Nanobody substitutions against an ABC transporter

Target, an ABC transporter or one domain of it: MGNILEIKDLSKNFKGLKAVDGVSFAVEEGGITGLIGSNGAGKTTVFNMISGVFPPTAGHIIYKNKEITGMKPYHYTSMGIARTFQIMKPLASMSVLDNVASGALYGRKKYKSVKEAKEYAEEILHFTGLYERKDWLPGEMGTPFKKRLELARALATDPDMLLLDEVMAGLNPTETDEAVELIRKINENGTTILLIEHVMRAVANLCQKVVVMHHGEKITEGTPEMVMNDPYVIEIYLGKEEH

Starting nanobody, numbered sequentially along the chain: QVQLQESGGGLVAAGGSLRLSCAASGNTDSVRITGWYRQAPGKERELVASIFTAGLANYADSVKGRFTISRDNAKNTVYLAMASLKPEDTAVYYCAAARLGPYGFGQPGPDDYDYWGQGTQVTVSS

Modelled complex:
Amino acid sequence: MGNILEIKDLSKNFKGLKAVDGVSFAVEEGGITGLIGSNGAGKTTVFNMISGVFPPTAGHIIYKNKEITGMKPYHYTSMGIARTFQIMKPLASMSVLDNVASGALYGRKKYKSVKEAKEYAEEILHFTGLYERKDWLPGEMGTPFKKRLELARALATDPDMLLLDEVMAGLNPTETDEAVELIRKINENGTTILLIEHVMRAVANLCQKVVVMHHGEKITEGTPEMVMNDPYVIEIYLGKEEH
Amino acid sequence: QVQLQESGGGLVAAGGSLRLSCAASGNTDSVRITGWYRQAPGKERELVASIFTAGLANYADSVKGRFTISRDNAKNTVYLAMASLKPEDTAVYYCAAARLGPYGFGQPGPDDYDYWGQGTQVTVSS
């Protein structure tokens, strides 16, 4: 109803390095929240803790009013959390259709047959604009379609919350606009989104709230307009010695 | 082979609500997407909303936030809940259904739909 995800004083240490240091924020159900910051700010470490890649050193992760801190990756899928991943073997040797069907079968919906899961995958492929390439291998597609396939596979798990990790990286402006439109359609269908992005135009277009990280800490949060006009945020991104 | 019957149209004041229904009969197993189109006098038929069998939906920009498409697979019926109606929503509303095929980005055009209903009039008065 209010927040689908609450991050409370989350920290992660790697042999004395505080990669994330006491970070707190929330993700509103049905919204799109951006997590931004420079490389090394701790954004991916936060995603890894939310998705169970490794446990936090301290702090709490609350999802749908339930403590999920330190749960294994397989648990988050059954709870309706999905994350985009690069296409890796053996998925790279499977067709586009079979990649998305594997997401459907891995996800939390139960199917009567592989045929039923493939029918659902075909609908996902139509929704994401991949149907014409359903029989292709991922390696036969350029970057925009590979990223779209990663998104389609994650969507096929039937998530309530979707973690997007730089899904617009390497896209030209037209391709970025298409990705923005697809992400908006996914959100309009009821999926809550938390995204890491460096493409500020996309962040401004999609997000209702943006959380800014710097050196493992949360600096501020607010609307895209507030954050992008915050003098401290501007200073961090541009530096005092901009020439 | 598939018949579509619309219902729920009528006259409503601006700001009002209506709910359209599209009941499908016949060989419905092949139908994988159902859409609502509308056509105002002198204008081309335009997409309002569409929904896949699994429930993923698309909306025209002009109706986002006001209209909701939904389906009841047990009844083979697709609904269009229309709220905050405006005079520019006045049109004949058509239900259409299709098998899966190669479409543009996520939605078929009018020529991609295999089956069409007879239409139901929606009139929004000021």

All structures and changes in binding described here are computed, and none has been checked by measurement.

How does p.Arg32Leu + p.Leu56Tyr + p.Leu100Ile compare with the starting design? It scores far below it, and no reliable bound structure emerges. Originally, the nanobody's Arg32 in CDR1 forms a salt bridge with target Glu123 and a hydrogen bond to the Glu119 backbone, neither of which a leucine side chain can make. Leu56 in CDR2 lies against target Ile124 and Phe127, where tyrosine may be too bulky, and isoleucine reshapes the CDR3 contact at 100.

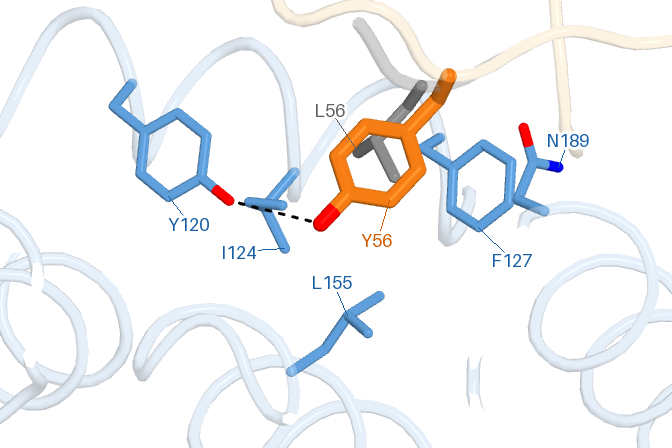
The p.Leu56Tyr site near target Ile124, Phe127 and Asn189, with the old side chain gray, the new one orange and target residues blue. Here and below, any dashes link polar atoms that lie close in one sampled model; only those that persist from model to model count as bonds in the text.

What does p.Arg32Asn + p.Phe52Trp + p.Gly106Ala do? The calculation strongly disfavors it and cannot place the nanobody with confidence. Asparagine lacks arginine's reach and charge. Tryptophan enlarges a CDR2 ring already resting on target Glu123, His126 and Phe127, while Gly106 in CDR3 only grazed His126.

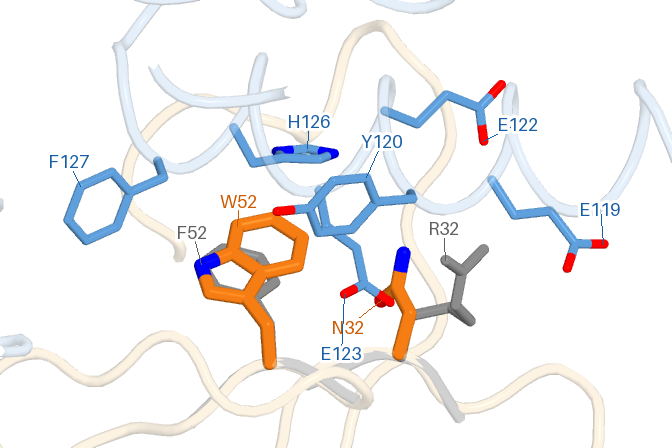
The p.Arg32Asn + p.Phe52Trp sites, overlaid on the earlier pose, near target Glu119, Glu123, His126 and Phe127.

What comes of p.Phe52Tyr + p.Ala54Ile + p.Gly55Pro? Predicted affinity increases greatly, and this candidate becomes the working design. Tyr52 keeps the ring's packing and adds hydrogen bonds to target His126 and the Phe127 backbone. Ile54 retains alanine's backbone bond to Glu123 and extends its packing from Tyr120 to Glu123 and Ile124. Pro55, like glycine, only brushes target Asn189, but may stiffen CDR2. The nanobody's Thr53 also now engages Glu123. A closer fit to the target helix probably explains the gain, though no substitution can be credited alone.

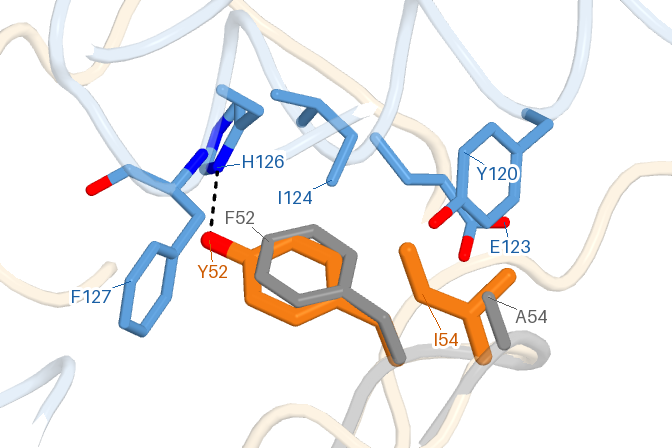
The p.Phe52Tyr + p.Ala54Ile sites near target Tyr120, Glu123, Ile124, His126 and Phe127.

How does p.Arg32Ser + p.Thr53Gln + p.Leu100Asp fare? It scores far below the working design, with no dependable pose. Serine gives up Arg32's salt bridges, which now reach both target Glu122 and Glu123, and glutamine replaces a short threonine hydrogen-bonded to Glu123. Leu100 lay against Glu122, Glu123, His126 and Tyr131, so aspartate there probably meets charge repulsion.

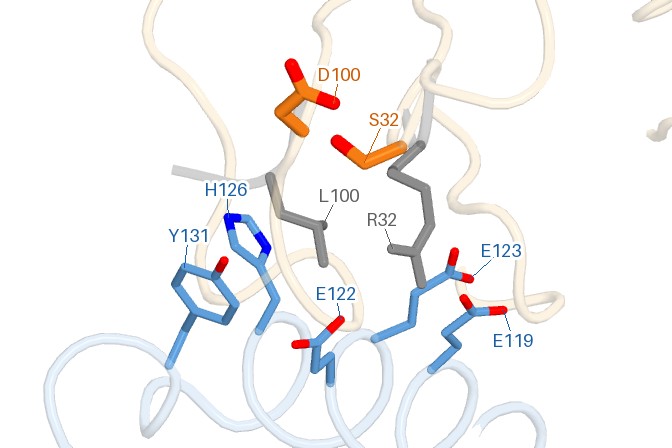
The p.Leu100Asp + p.Arg32Ser sites, overlaid on the earlier pose, near target Glu122, Glu123, His126 and Tyr131.

What happens with p.Arg32Asn + p.Leu100Tyr + p.Phe105Trp? It is predicted to destabilize the complex severely, leaving the binding position uncertain. The positive charge at 32 goes again. Larger rings replace Leu100 and Phe105, the latter a CDR3 residue resting on target Gly129 and Arg148, and may be hard to accommodate.

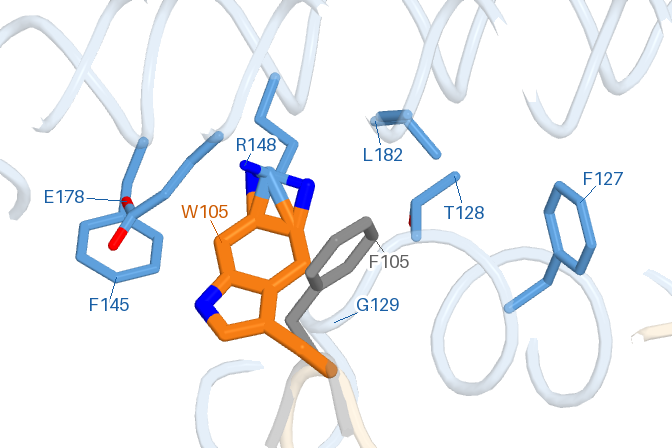
The p.Phe105Trp site near target Gly129, Phe145 and Arg148.

What is the effect of p.Tyr52Lys + p.Gly101Leu + p.Phe105Ser? Predicted affinity decreases sharply, and no convincing pose is found. Lysine could pair with an acid, but cannot reproduce Tyr52's flat face against target His126 and Phe127. Serine removes the ring at 105. Gly101 in CDR3 bonded to His126 through its backbone, which leucine could in principle still do.

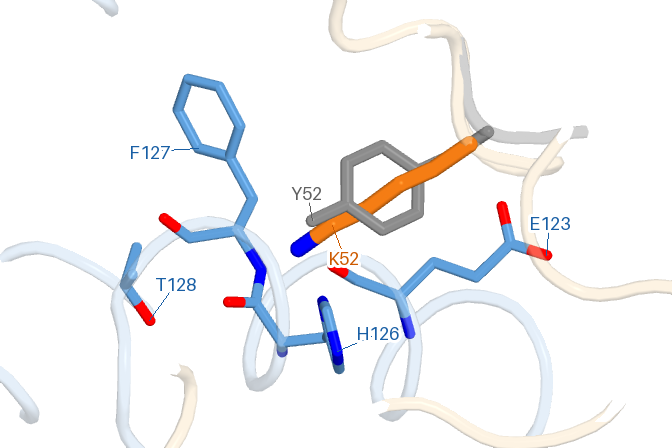
The p.Tyr52Lys site, overlaid on the earlier pose, near target Glu123, His126 and Phe127.

Where does p.Arg32Val + p.Asn58Trp + p.Phe105Met land? It is heavily disfavored by the calculation, with no trustworthy structure. Valine cannot form Arg32's salt bridges, and tryptophan is a poor stand-in for Asn58, a small CDR2 residue hydrogen-bonded to target Lys185. Methionine keeps 105 hydrophobic, so the polar losses seem likelier causes.

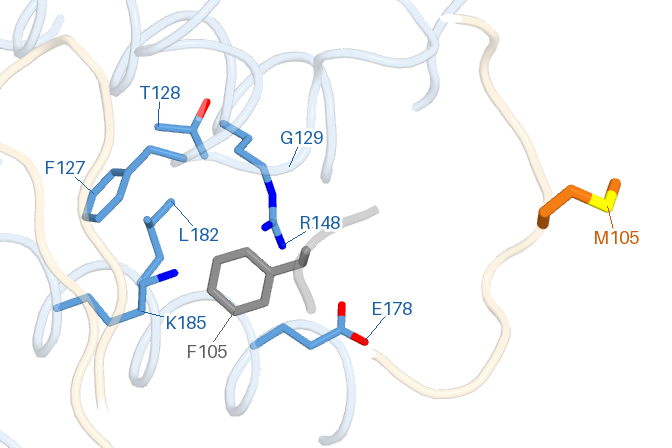
The p.Phe105Met site, overlaid on the earlier pose, near target Phe127, Gly129 and Arg148.

How about p.Tyr52Phe + p.Leu56Val + p.Tyr103Asp? It scores far below the working design and has no well-defined pose. Phenylalanine lacks Tyr52's hydrogen-bonding hydroxyl, and valine shortens Leu56, which now lies against target Phe127 and Asn189. Aspartate replaces a CDR3 ring touching His126 with a negative charge near an acidic helix. The starting design docked with Phe52, so the missing hydroxyl is unlikely to be the whole explanation.

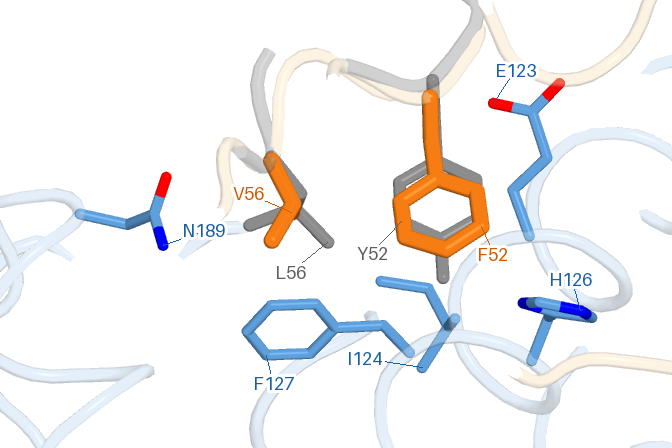
The p.Tyr52Phe + p.Leu56Val sites, overlaid on the earlier pose, near target His126, Phe127 and Asn189.

What does p.Gly101Leu + p.Gly104Leu + p.Phe105Asn bring? It is predicted to stabilize the complex and becomes the working design. Leu101 preserves the backbone bond to target His126. Gly104 only skimmed target Gly129 and Glu132, and neither Leu104 nor Asn105 holds a lasting contact, so Phe105's packing is lost. However, the nanobody's Leu100 gains a backbone hydrogen bond to target Tyr131, and Pro102 settles against that residue. Replacing the flexible glycines may favor a better-fitting CDR3 shape, although the new side chains' own contacts do not explain the gain.

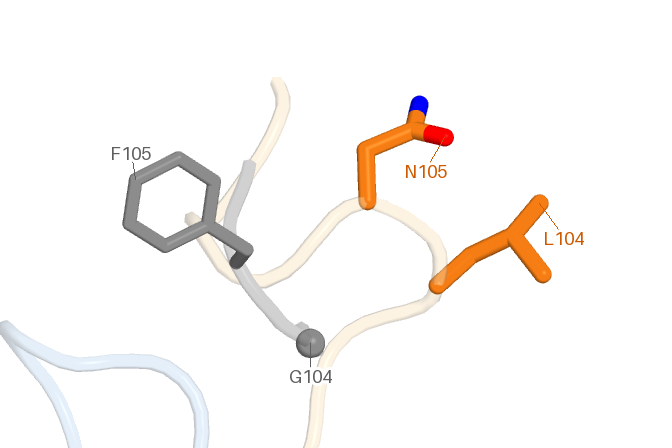
The p.Phe105Asn + p.Gly104Leu sites, with the old binder overlaid on the new pose and no target residue close enough to draw.

What follows from p.Tyr52Trp + p.Leu101Ser + p.Pro108Ala? Predicted affinity decreases steeply, and the pose is unresolved. Tryptophan alters the ring's size and removes the hydroxyl beside target His126 and Phe127. Leu101 contributed through its backbone and Pro108 had no persistent contact, so those substitutions may act through CDR3's shape.

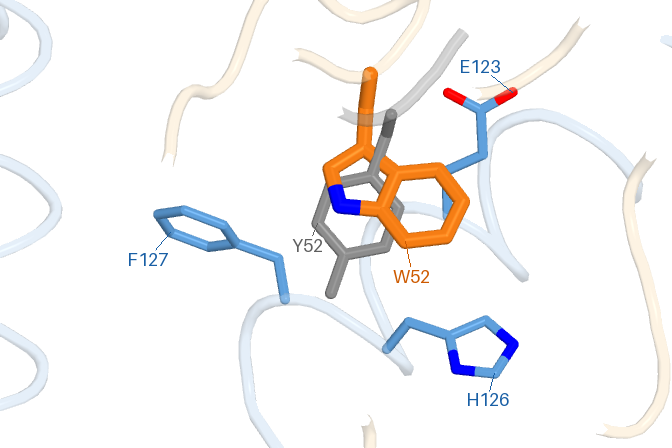
The p.Tyr52Trp site near target Glu123, His126 and Phe127.

How is p.Tyr52Phe + p.Leu100Pro + p.Gly106Ser judged? The calculation strongly disfavors it, and the nanobody shifts on the target. Phe52 keeps tyrosine's packing but loses its hydrogen bonds. Pro100 holds none of leucine's contacts, while Ser106, like glycine, only grazes target His126. The losses spread: Leu101's bond to His126, Pro102's contact with Tyr131 and Arg32's packing against Glu123 all disappear. This suggests that Leu100 helps seat the loop.

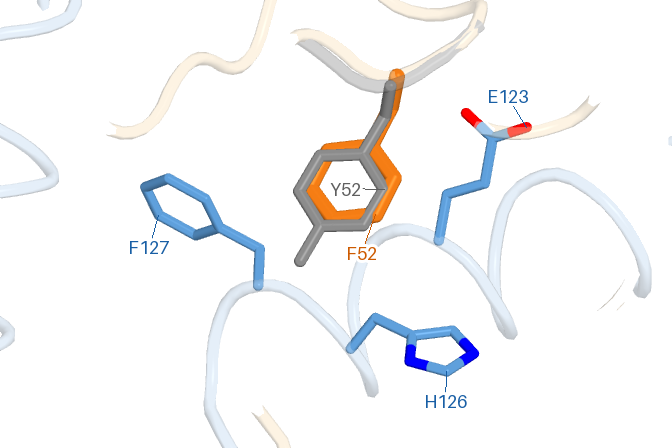
The p.Tyr52Phe site near target Glu123, His126 and Phe127.

What results from p.Leu56Thr + p.Asn58Tyr + p.Leu100Asn? It scores far below the working design, without a credible bound structure. Both leucines become polar, probably weakening their packing around target Phe127 and Tyr131. Tyrosine can hydrogen-bond, but may be too long to reproduce Asn58's link to target Lys185.

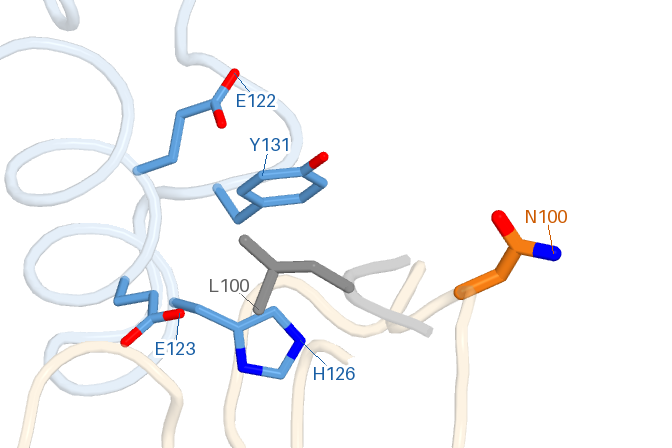
The p.Leu100Asn site, overlaid on the earlier pose, near target Glu122, Glu123, His126 and Tyr131.

What changes with p.Arg32His + p.Ile54Arg + p.Leu100Thr? It is predicted to destabilize the complex greatly, and the pose moves. His32 hydrogen-bonds to target Glu123 but forms no salt bridge. Arg54 keeps the backbone bond and the contact with Tyr120, yet stops packing against Glu123 and Ile124 and approaches the like charge of target Lys109. Thr100 makes no lasting contact. Tyr52 also loses its bond to the Phe127 backbone, while Thr53 and framework Lys64 lose packing against target Glu123 and Glu188, respectively. Even on an acidic surface, the placement of positive charge appears to matter.

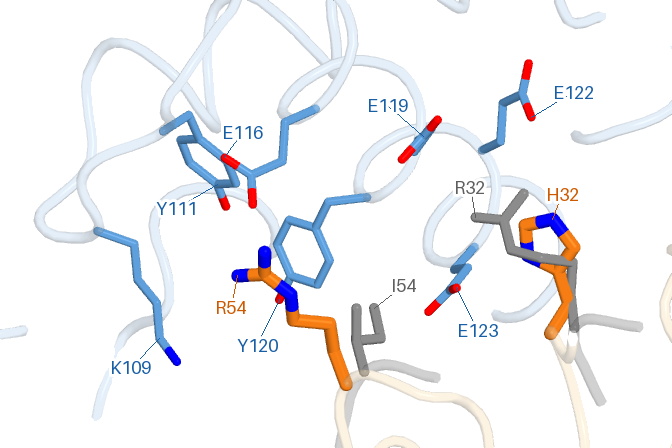
The p.Ile54Arg + p.Arg32His sites near target Lys109, Tyr120, Glu122 and Glu123.

How does p.Arg32Trp + p.Thr53Val + p.Leu100Val perform? Predicted affinity decreases sharply, with no reliable pose. Tryptophan brings bulk but no charge to the target's glutamates. Valine matches Thr53's shape without a hydroxyl for Glu123, and at 100 it probably falls short of leucine's reach.

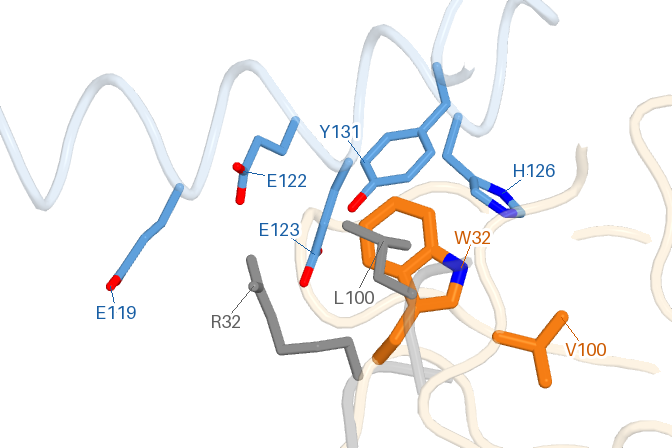
The p.Arg32Trp + p.Leu100Val sites, overlaid on the earlier pose, near target Glu122, Glu123, His126 and Tyr131.

What about p.Ile33Val + p.Tyr52Asn + p.Leu100Val? It is strongly disfavored by the calculation, and its placement is uncertain. Ile33 in CDR1 only brushed target His126. The likelier costs are the lost ring at 52 and the shortened side chain at 100, both of which packed against that histidine.

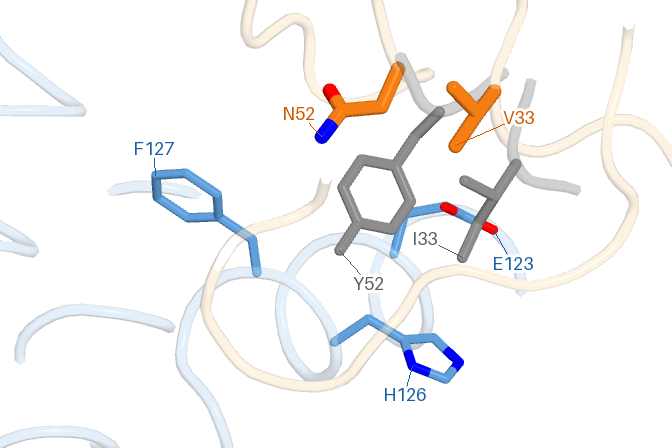
The p.Tyr52Asn + p.Ile33Val sites near target Glu123, His126 and Phe127.

How does p.Arg32Tyr + p.Leu100Val + p.Leu101Tyr compare? It scores far below the working design and yields no firm pose. Tyrosine cannot replace Arg32's charge, and valine again trims Leu100. Position 101 bonded to target His126 through its backbone, so a ring there has no evident role.

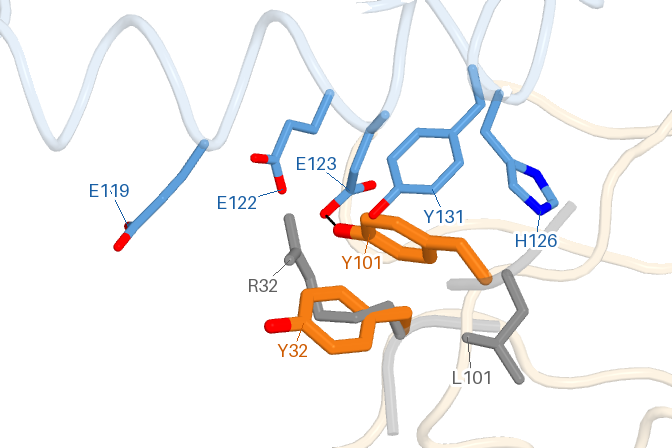
The p.Leu101Tyr + p.Arg32Tyr sites near target Glu122, Glu123, His126 and Tyr131.

What does p.Tyr52Asn + p.Leu56Pro + p.Tyr103Leu give? It is predicted to destabilize the complex severely, with no dependable structure. Both tyrosine rings touching target His126 are removed. Proline also takes away Leu56's reach toward Phe127 and may distort CDR2.

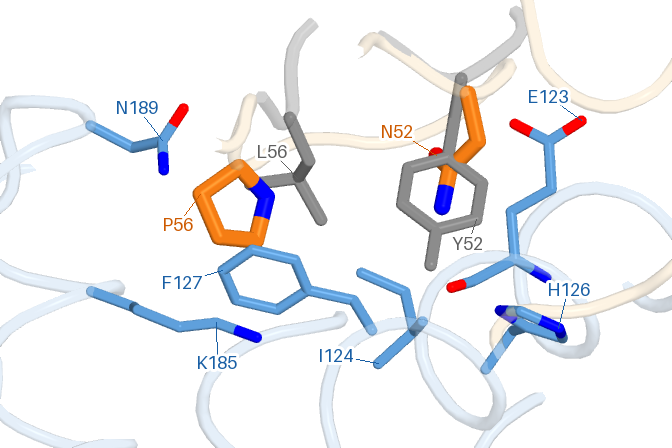
The p.Leu56Pro + p.Tyr52Asn sites, overlaid on the earlier pose, near target His126, Phe127 and Asn189.

The best design overall carries p.Phe52Tyr + p.Ala54Ile + p.Gly55Pro + p.Gly101Leu + p.Gly104Leu + p.Phe105Asn. It scores far above the start, and its interface is modelled with confidence.

Final sequence: QVQLQESGGGLVAAGGSLRLSCAASGNTDSVRITGWYRQAPGKERELVASIYTIPLANYADSVKGRFTISRDNAKNTVYLAMASLKPEDTAVYYCAAARLLPYLNGQPGPDDYDYWGQGTQVTVSS

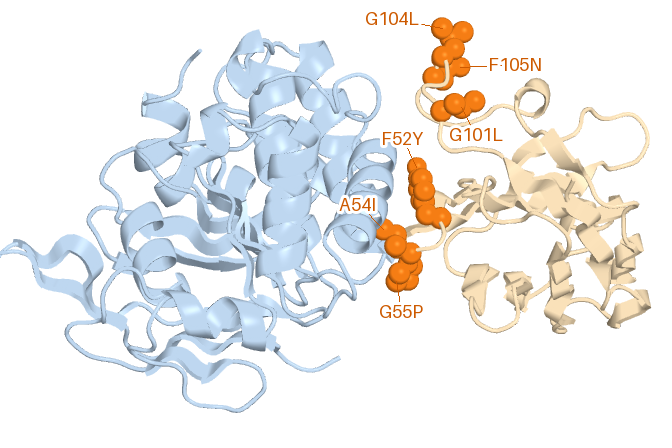
The final complex, with the target pale blue, the nanobody pale orange and side chains that differ from the start as orange spheres.

What does this target want from a binder? The predictions favor a close fit along its helix from Glu119 to Phe127. On the nanobody, that means a long positive side chain, Arg32, for target Glu122 and Glu123; a ring with a hydroxyl, Tyr52, for His126 and Phe127; a small hydrogen-bonding Thr53; and hydrophobic Ile54, Leu56 and Leu100. In CDR3, Pro102 and Tyr103 rest on target Tyr131 and His126, position 101 works through its backbone, and the ring at 105 is dispensable. At the edge, Ala57, Asn58 and Lys64 supply polar links to target Asn189, Lys185 and Glu188, respectively.

The predictions argue against removing the charge at 32, losing or enlarging the ring at 52, placing positive charge at 54, and replacing Leu56 or Leu100. Because every candidate combined substitutions, these preferences are inferred from recurring patterns and modelled contacts.